Reading a Strand-Rich Surface: Binder Designs Against S-Adenosylmethionine Decarboxylase

Let's begin with the surface the binder covers. It is built mostly from β-strands, and it mixes greasy patches, aromatic rings, histidines and a few charged side chains. It belongs to the S-adenosylmethionine decarboxylase proenzyme from the TACK group of archaea, an enzyme family that supplies a building block for polyamine synthesis. Our binder is a small protein of 66 residues that lays two helices across this surface. Nothing shown here was made or tested in a laboratory: the structures are computed, and every effect on binding is a prediction.

Target sequence: MGGEIRIVQLGKHLLVELFGCKPEIIDNEKFLEKILVEGLLEAGSKILGKFFYKFQPQGVTGVIAIAESHLTIHTWPEKGYAALDIFTCGSRMDPWKVYKRIIGEIKPNAAKVLELGRGPLTKPKIVEEILVR
Starting binder: NREEKLERVFEASEEFHEKFMEKFEELLEKYGGDGNYSEEDKKKIAEELFEYDEKLTEEVLEVYNS

Predicted structure:
Amino acid sequence: MGGEIRIVQLGKHLLVELFGCKPEIIDNEKFLEKILVEGLLEAGSKILGKFFYKFQPQGVTGVIAIAESHLTIHTWPEKGYAALDIFTCGSRMDPWKVYKRIIGEIKPNAAKVLELGRGPLTKPKIVEEILVR
Amino acid sequence: NREEKLERVFEASEEFHEKFMEKFEELLEKYGGDGNYSEEDKKKIAEELFEYDEKLTEEVLEVYNS
Repeated sequence: MGGEIRIVQLGKHLLVELFGCKPEIIDNEKFLEKILVEGLLEAGSKILGKFFYKFQPQGVTGVIAIAESHLTIHTWPEKGYAALDIFTCGSRMDPWKVYKRIIGEIKPNAAKVLELGRGPLTKPKIVEEILVR
Repeated sequence: NREEKLERVFEASEEFHEKFMEKFEELLEKYGGDGNYSEEDKKKIAEELFEYDEKLTEEVLEVYNS
């Protein structure tokens, strides 16, 4: 029934908040870059560029440019908190695969996720997920 | 209604992406464009991206919570 219709997929956007993160993990710029790059590659993304910076005394900001998409991370080690954006547009990349890799590596106590999905075959939706460890 | 609100939220999300990527590219080009940045330039880029991302995120969440 809906066969494969070649329609521009407008994208998915995950707004992710992680709580109860170990400060030393989310203050580690190189570790964060590694797991995010690996997660994106495993999800089939082509990385076009990246920028990571470690603030003093603490905190990391990272951006990864992907074809027609992007990922950002900002961390507050002093609060055990991290915020991520995973936006995909016209991509067959599933941002939930990246999210799951991130959760498995950072191991937060809880996470809140809003998924904004839009496309000809899907209606807009918001999904919240709370992970308790 | 809920469907109209979700469409407005996603439209704000698309605008977020466009604005953020435009700023990101602008900052990278302004400070050299080849990925070799001084530590001072990297810090400034990071600060501007962090502040802008926070602003754009607040705008999306304001629509979501409206």

In the starting model, helix 1 of the binder carries Leu6, Val9 and Phe10 over the target's Leu116, Pro124 and Ile126, while Glu14 pairs with the target's Arg118. Further along, His17, Phe20 and Phe24 cover the target's His70, Val63 and Phe51. Helix 2 sets Ala46 and Leu49 against the target's Phe51, Phe50 against its Trp76, and Tyr64 near its Leu114. This starting design is our first baseline.

1. The first design carries p.Glu11Leu + p.Ser13Leu + p.His17Tyr + p.Lys42Leu. It is predicted to destabilize the complex severely, so the baseline stays. In the baseline, binder Ser13 hydrogen-bonds to the target's His13, His17 does the same with His70, and Lys42 lies against Phe51 and Tyr53; Glu11 has no steady partner. The new model settles on no reliable arrangement, so there are no new contacts to compare. Losing polar groups at positions 13 and 17 may contribute, but the four swaps cannot be separated.

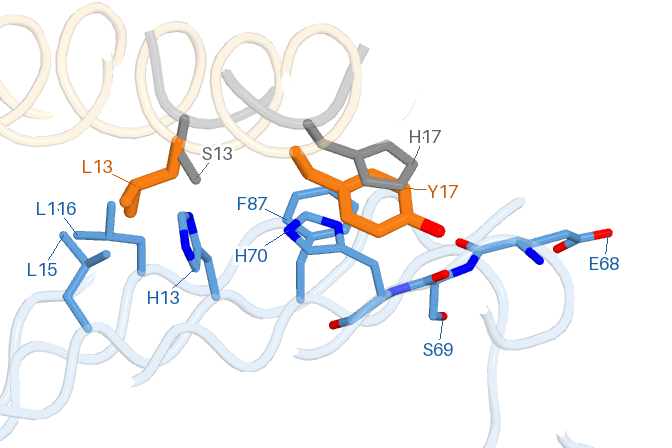
Binder swaps p.His17Tyr and p.Ser13Leu laid onto the earlier design's pose, near target His13, Ser69, His70 and Phe87; old side chains are gray, new ones orange and target residues blue. Only one of the repeated predictions is pictured each time, with dashes for its possible hydrogen bonds; the discussion ignores those that don't recur across predictions.

2. Next comes p.Glu7Leu + p.Val9Phe + p.Ser13Asn + p.Tyr64Trp. The modelled interface deteriorates sharply, and the baseline is kept. Binder Val9 had covered the target's Leu116, Ser13 had bonded to His13, and Tyr64 had joined packing on Leu114 and Ile126 to a hydrogen bond with Glu128. Glu7 was only grazing Pro124. Again the complex has no dependable pose. Added bulk at positions 9 and 64 is a possible cause, though not an isolated one.

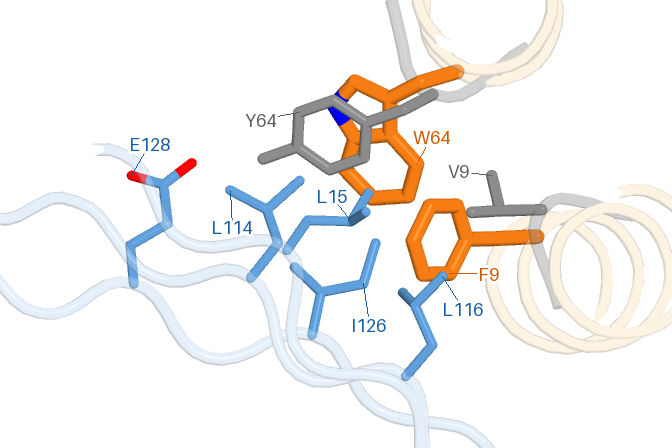
Binder swaps p.Tyr64Trp and p.Val9Phe laid onto the earlier design's pose, near target Leu114, Leu116, Ile126 and Glu128.

3. Now a single swap, p.Phe10Val. This design is predicted to bind more tightly, and it becomes the new baseline. Phe10, on helix 1, had spread over the target's Leu10, Gly11, Leu116, Gly117 and Arg118. Val10 keeps Gly117 and Arg118 and reaches Pro124 and Ile126 instead. Nearby, binder Ser13 now touches Leu116, and Leu61 meets Leu15. The likely reason is size: a compact nonpolar side chain seems to suit this spot better than a large ring.

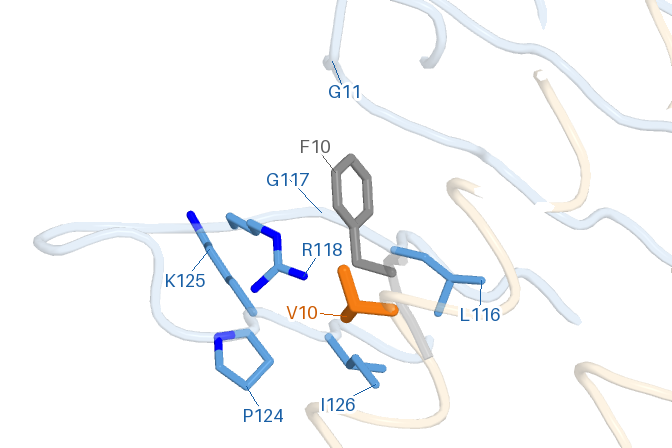
Binder swap p.Phe10Val beside target Gly117, Arg118, Pro124 and Ile126.

4. The following design, p.Glu47Ile, leaves predicted binding about where it was, so the baseline does not change. Position 47 is on helix 2, facing the target's Phe55, and both the old glutamate and the new isoleucine pack there. Small contacts shift elsewhere, including the loss of Val10 against Ile126. Isoleucine is the greasier partner for an aromatic ring, but that brings no visible gain here.

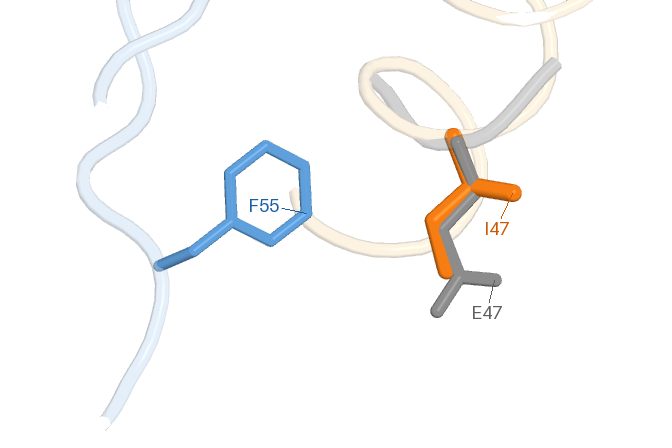
Binder swap p.Glu47Ile beside target Phe55.

5. Here we have p.Val10Glu + p.Asp53His. The design is predicted to bind more weakly than the baseline, which remains in place. Glu10 forms a salt bridge with the target's Arg118 but gives up Gly117, Pro124 and Ile126, and binder Glu14 loses its own bridge to that same arginine. On helix 2, Asp53 had bonded to Thr72 and His74; His53 bonds to Thr72 and Asp85. A plausible reading is that a charge at position 10 costs nonpolar packing while competing for an arginine already in use. The part played by His53 stays open.

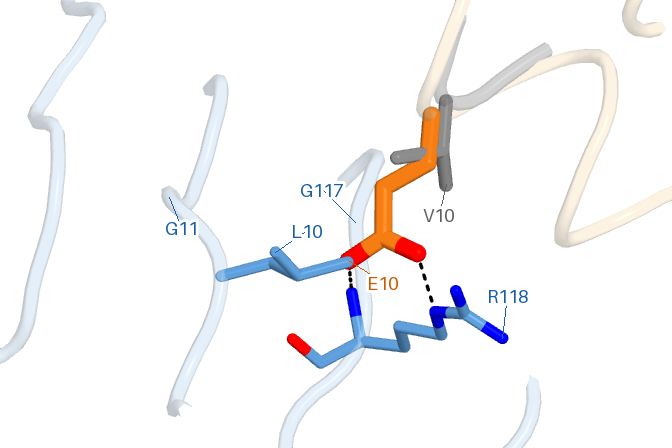
Binder swap p.Val10Glu, with the old binder laid onto the new pose, near target Gly117 and Arg118.

6. With p.Glu18Lys + p.Phe20Tyr, the predicted stability is essentially unchanged, and we carry on from the same baseline. Residue 18 has no steady target contact before or after. Tyr20 covers Val63, His70 and Thr72 of the target just as Phe20 did, probably because the aromatic ring is retained. The model does lose hydrogen bonds from binder His17 to His70 and from Asp53 to Thr72, without a clear net penalty.

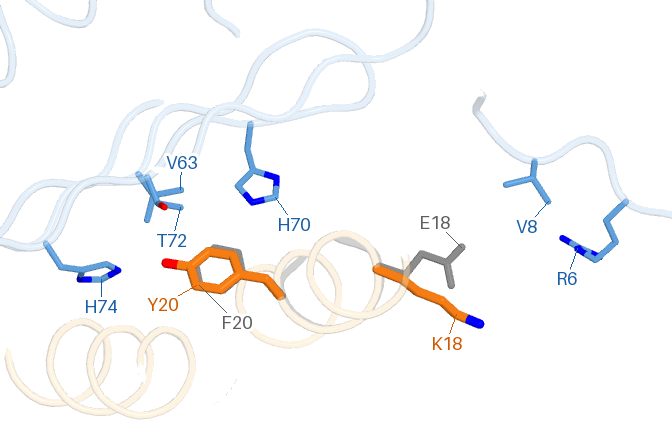
Binder swaps p.Phe20Tyr and p.Glu18Lys near target Val63, His70 and Thr72.

7. This design combines p.Leu6Glu + p.Phe50Leu + p.Glu54Met + p.Val60Ile. The modelled interface improves, and all four swaps enter the new baseline. Glu6 still lies along the target's Pro124 and Ile126, and Leu50 still covers His74 and Trp76. The new contacts come from Met54, which reaches Trp76 where Glu54 touched nothing steadily, and from Ile60, which packs on Leu15 and Leu116 where Val60 only brushed them. Extra nonpolar contact on helix 2 may explain the gain, but no single swap can claim it.

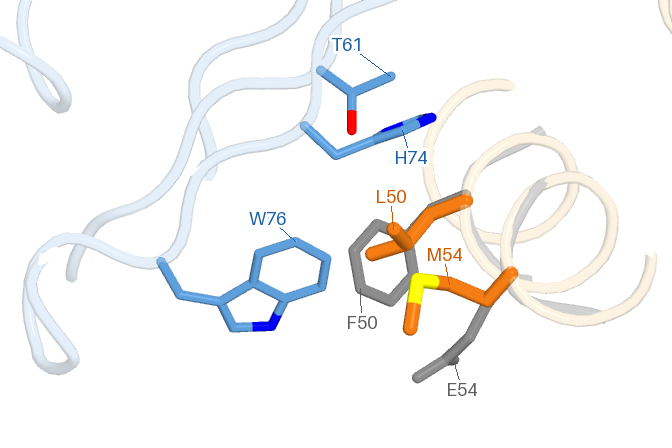
Binder swaps p.Phe50Leu and p.Glu54Met beside target His74 and Trp76.

8. Two glutamates on helix 1 change in p.Glu3Arg + p.Glu14Arg. The complex is predicted to be less stable, and the baseline stands. Glu3 had only grazed the target's Pro124, and Arg3 finds no steady partner. Glu14 had packed on Arg118 and bridged to it, whereas Arg14 hardly meets it. Like charges repel, which probably accounts for the lost contact at position 14.

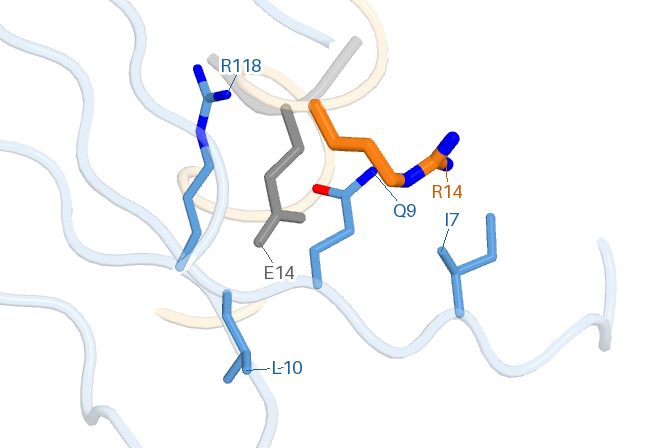
Binder swap p.Glu14Arg near target Arg118.

9. Then p.Glu6Leu + p.Tyr64Phe, where the first swap restores the starting residue. Predicted binding weakens, and the baseline holds. Leu6 rests on the same Pro124 and Ile126 as Glu6. Phe64 keeps Leu114 and Ile126 but, lacking the tyrosine hydroxyl, loses the hydrogen bond to the target's Glu128. That missing bond is a reasonable suspect, although the two swaps were not tried apart.

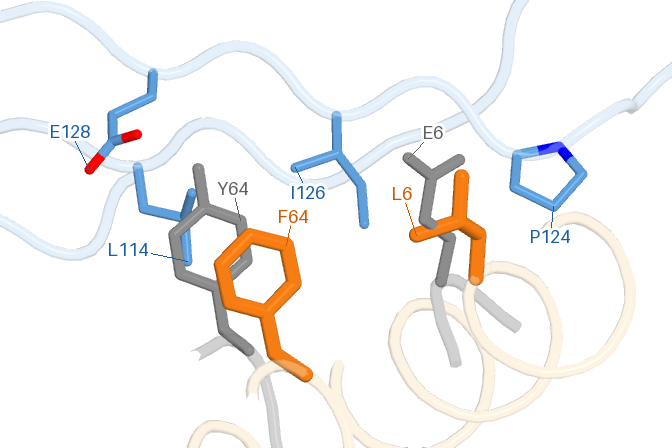
Binder swaps p.Tyr64Phe and p.Glu6Leu near target Leu114, Pro124, Ile126 and Glu128.

10. For p.Glu7Tyr + p.His17Asn, the prediction is close to a tie, so the baseline is retained. Glu7 gives up a salt bridge with the target's Arg118, and Tyr7 packs on Pro124 instead. Asn17 hydrogen-bonds to Ser69 and His70 and still touches Phe87, much of what His17 did. Asparagine is also polar, which may be why it can stand in here.

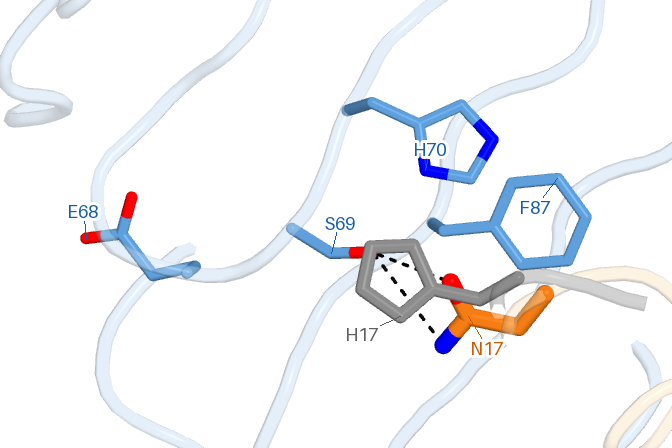
Binder swap p.His17Asn near target Ser69, His70 and Phe87.

11. Asparagine returns in p.Glu7Gln + p.Ser13Val + p.His17Asn + p.Leu50Trp. This time the complex is predicted to be strongly destabilized, and the baseline survives. Gln7 loses the bridge to Arg118, Val13 loses the hydrogen bond to His13, and Asn17 now touches only Phe87. Trp50 still covers His74 and Trp76. The loss of several polar links fits the result, but the contacts do not say which swap matters most.

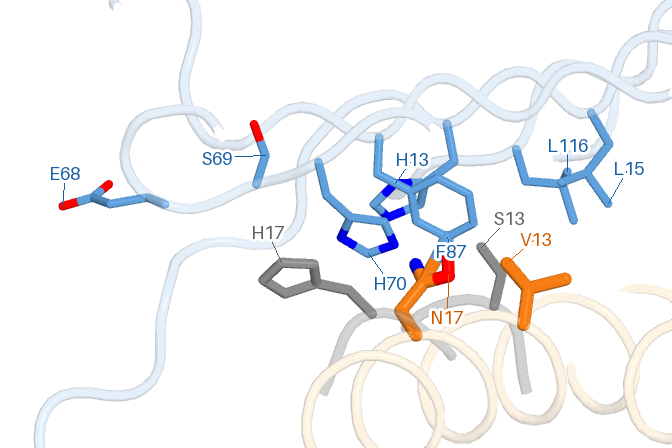
Binder swaps p.His17Asn and p.Ser13Val near target His13, Ser69, His70 and Phe87.

12. The next pair is p.Val9Leu + p.Tyr64Ser. The modelled interface deteriorates, and the baseline is unchanged. Leu9 keeps Ile126 but drops Leu116. Ser64 barely reaches Leu114, losing both Ile126 and the hydrogen bond to Glu128. Serine is probably too small to replace tyrosine here, though Leu9 may share the blame.

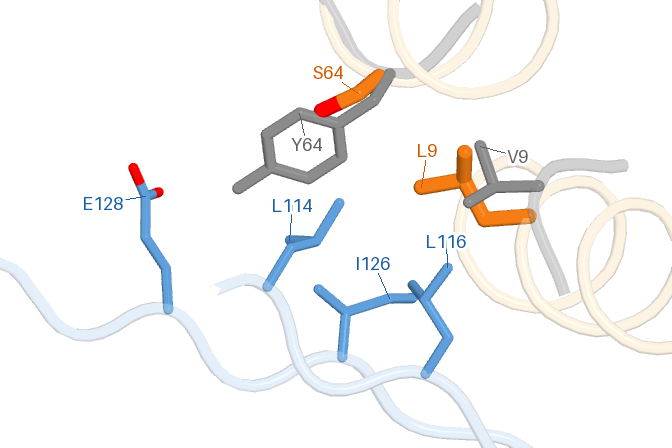
Binder swaps p.Val9Leu and p.Tyr64Ser near target Leu114, Leu116, Ile126 and Glu128.

13. We move to p.Glu3Arg + p.Val10Met + p.Leu50Phe + p.Asn65Ser. It is predicted to bind far more weakly, and the baseline remains. Met10 touches Leu116, Gly117 and Arg118 but leaves Pro124 and Ile126. Phe50 keeps its place on His74 and Trp76, while residues 3 and 65 have no steady contact in the new model. Binder Glu7 also loses its bridge to Arg118. Methionine's greater length may disturb the fit at position 10, but four swaps came together.

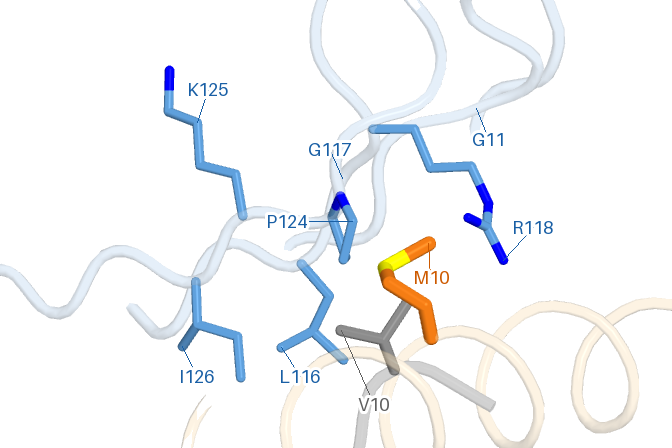
Binder swap p.Val10Met near target Leu116, Gly117, Arg118, Pro124 and Ile126.

14. Consider p.His17Leu + p.Leu49Arg. The predicted loss of stability is large, and the baseline stays. Leu17 holds on to Phe87 but abandons Ser69 and the hydrogen bond to His70. Arg49 leaves Phe51 for Val63, and binder Phe20 and Phe24 lose contacts too. Putting a charge into a greasy patch is likely to be costly, but the leucine at 17 cannot be cleared.

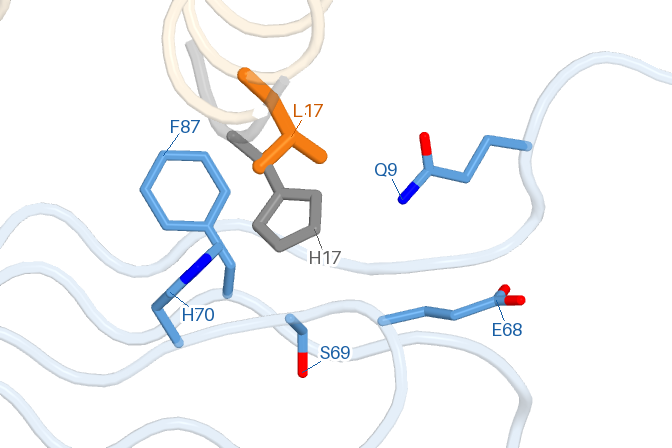
Binder swap p.His17Leu near target Ser69, His70 and Phe87.

15. In p.Ser13Ala + p.Asp53His, the design is predicted to bind more weakly, leaving the baseline as it was. Ala13 still packs on His13 and Leu116, and its backbone makes a hydrogen bond to His13. His53 bonds to His74 and Asp85, in place of Asp53's bonds to Thr72 and His74. Because both positions stay well connected, the contacts do not really explain the decline.

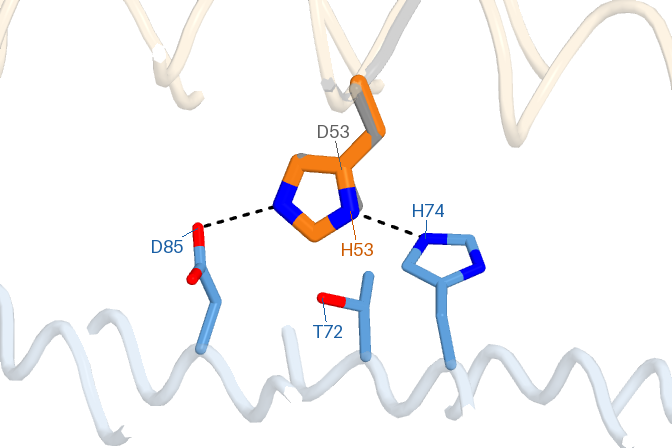
Binder swap p.Asp53His near target Thr72, His74 and Asp85.

16. Another pair, p.Glu14Met + p.Thr57Ser, is predicted to destabilize the complex, and the baseline is kept. Met14 loses the salt bridge to Arg118 and merely grazes Leu116. Ser57 gives up Thr57's packing on Leu15. Methionine has no charge to offer the arginine, a likely part of the problem, with Ser57 as a possible accomplice.

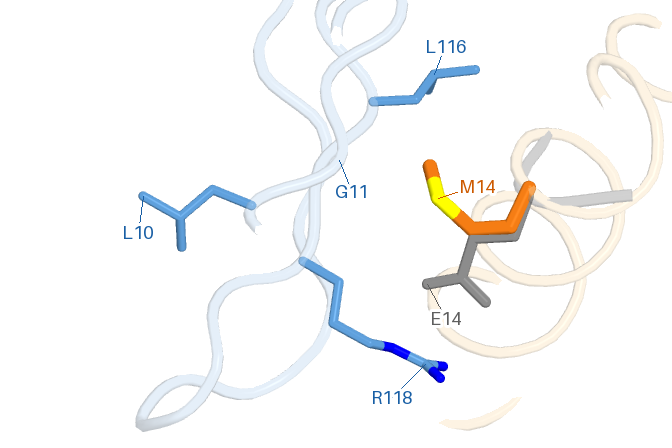
Binder swap p.Glu14Met near target Leu116 and Arg118.

17. The design p.Phe16Ala + p.Glu25Lys is predicted to stabilize the complex, and it becomes the new baseline. Phe16 had touched the target's His13, Asp85 and Phe87, and Ala16 reaches none of them steadily. Residue 25 has no steady contact in either version. Leu50 gains Phe55, yet other contacts disappear, so the contact picture does not account for the improvement.

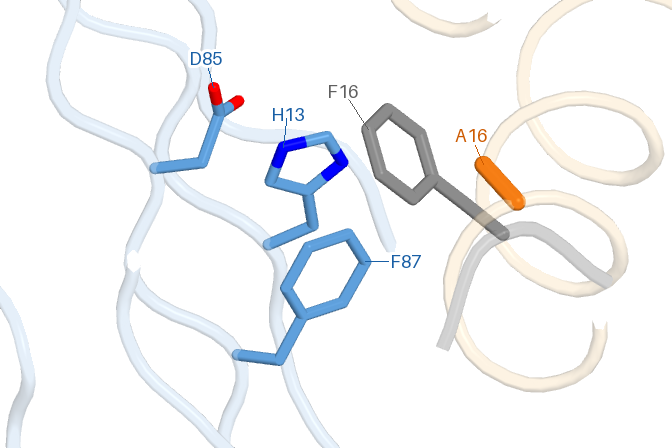
Binder swap p.Phe16Ala near target His13, Asp85 and Phe87.

18. A lone swap, p.Glu3Pro, makes almost no predicted difference, and the baseline continues. In this baseline Glu3 forms a salt bridge with the target's Lys123; Pro3 only skims Pro124. The bridge, near the start of helix 1, seems to add little in the model.

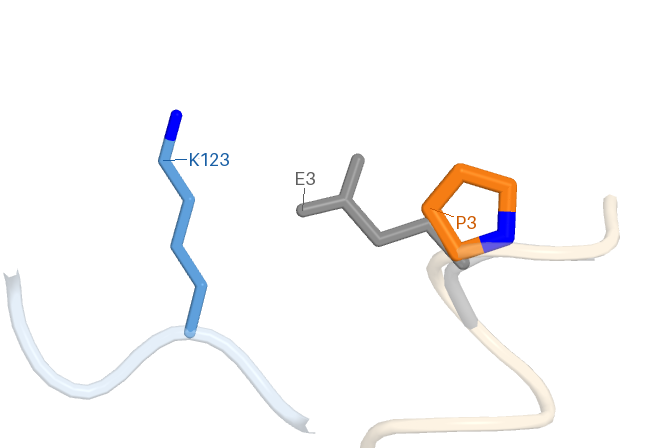
Binder swap p.Glu3Pro near target Lys123.

19. Finally, p.Glu14Gln + p.Ile60Tyr. The modelled interface deteriorates greatly, and the baseline stands. Gln14 has no steady contact, so the salt bridge to Arg118 is gone. Tyr60 packs on His13 as well as Leu15, but that added contact does not rescue the design. Losing the charge at 14 is a sensible suspect, and the bulk at 60 may matter too.

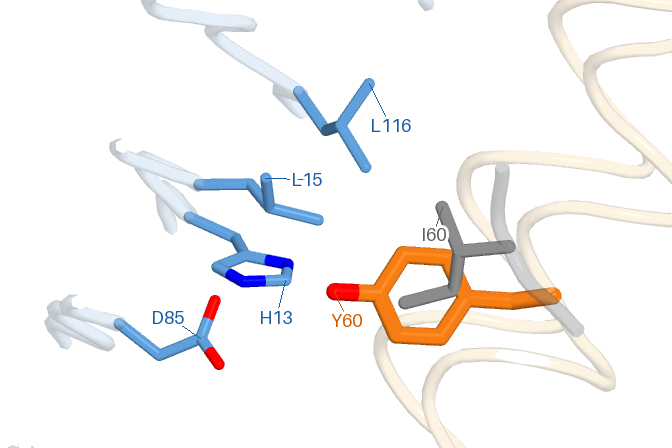
Binder swap p.Ile60Tyr near target His13 and Leu15.

The overall best is therefore the design from paragraph 17, predicted to bind far more tightly than the starting one. It carries p.Leu6Glu + p.Phe10Val + p.Phe16Ala + p.Glu25Lys + p.Phe50Leu + p.Glu54Met + p.Val60Ile.

Final binder: NREEKEERVVEASEEAHEKFMEKFKELLEKYGGDGNYSEEDKKKIAEELLEYDMKLTEEILEVYNS

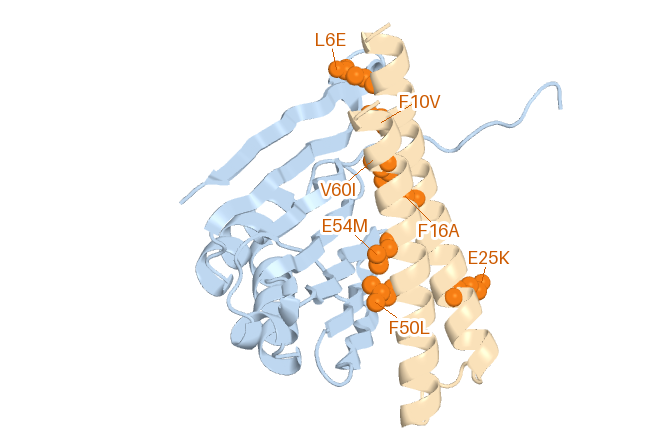
The whole final complex, with the target in pale blue, the binder in pale orange and the side chains that differ from the start as orange spheres.

So what does this target want from a binder? On helix 1, the predictions favor a compact nonpolar residue at position 10, and valine over phenylalanine is our clearest lesson because it was tried alone. Valine at 9 also looks sensible beside Leu116 and Ile126. At 14, keep a negative charge for the target's Arg118: arginine, methionine and glutamine all appeared in weaker designs, though always with other swaps. Serine at 13 and a polar residue at 17 look prudent near the target's histidines; asparagine at 17 gave one tie and one large loss. An aromatic at 20 suits Val63, His70 and Thr72.

On helix 2, the predictions favor nonpolar side chains at 46, 49, 50, 54 and 60 against the target's Phe51, Trp76 and Leu15, and tyrosine at 64, which combines packing with a bond to Glu128. Aspartate at 53 is the safer choice, since both designs with histidine there fared worse. Avoid charge at 10, and be wary of it at 49 and of extra bulk at 60. Positions 3 and 47 look tolerant. And remember that more contacts did not always mean a better prediction: alanine at 16 touches nothing steadily, yet it sits in the best design.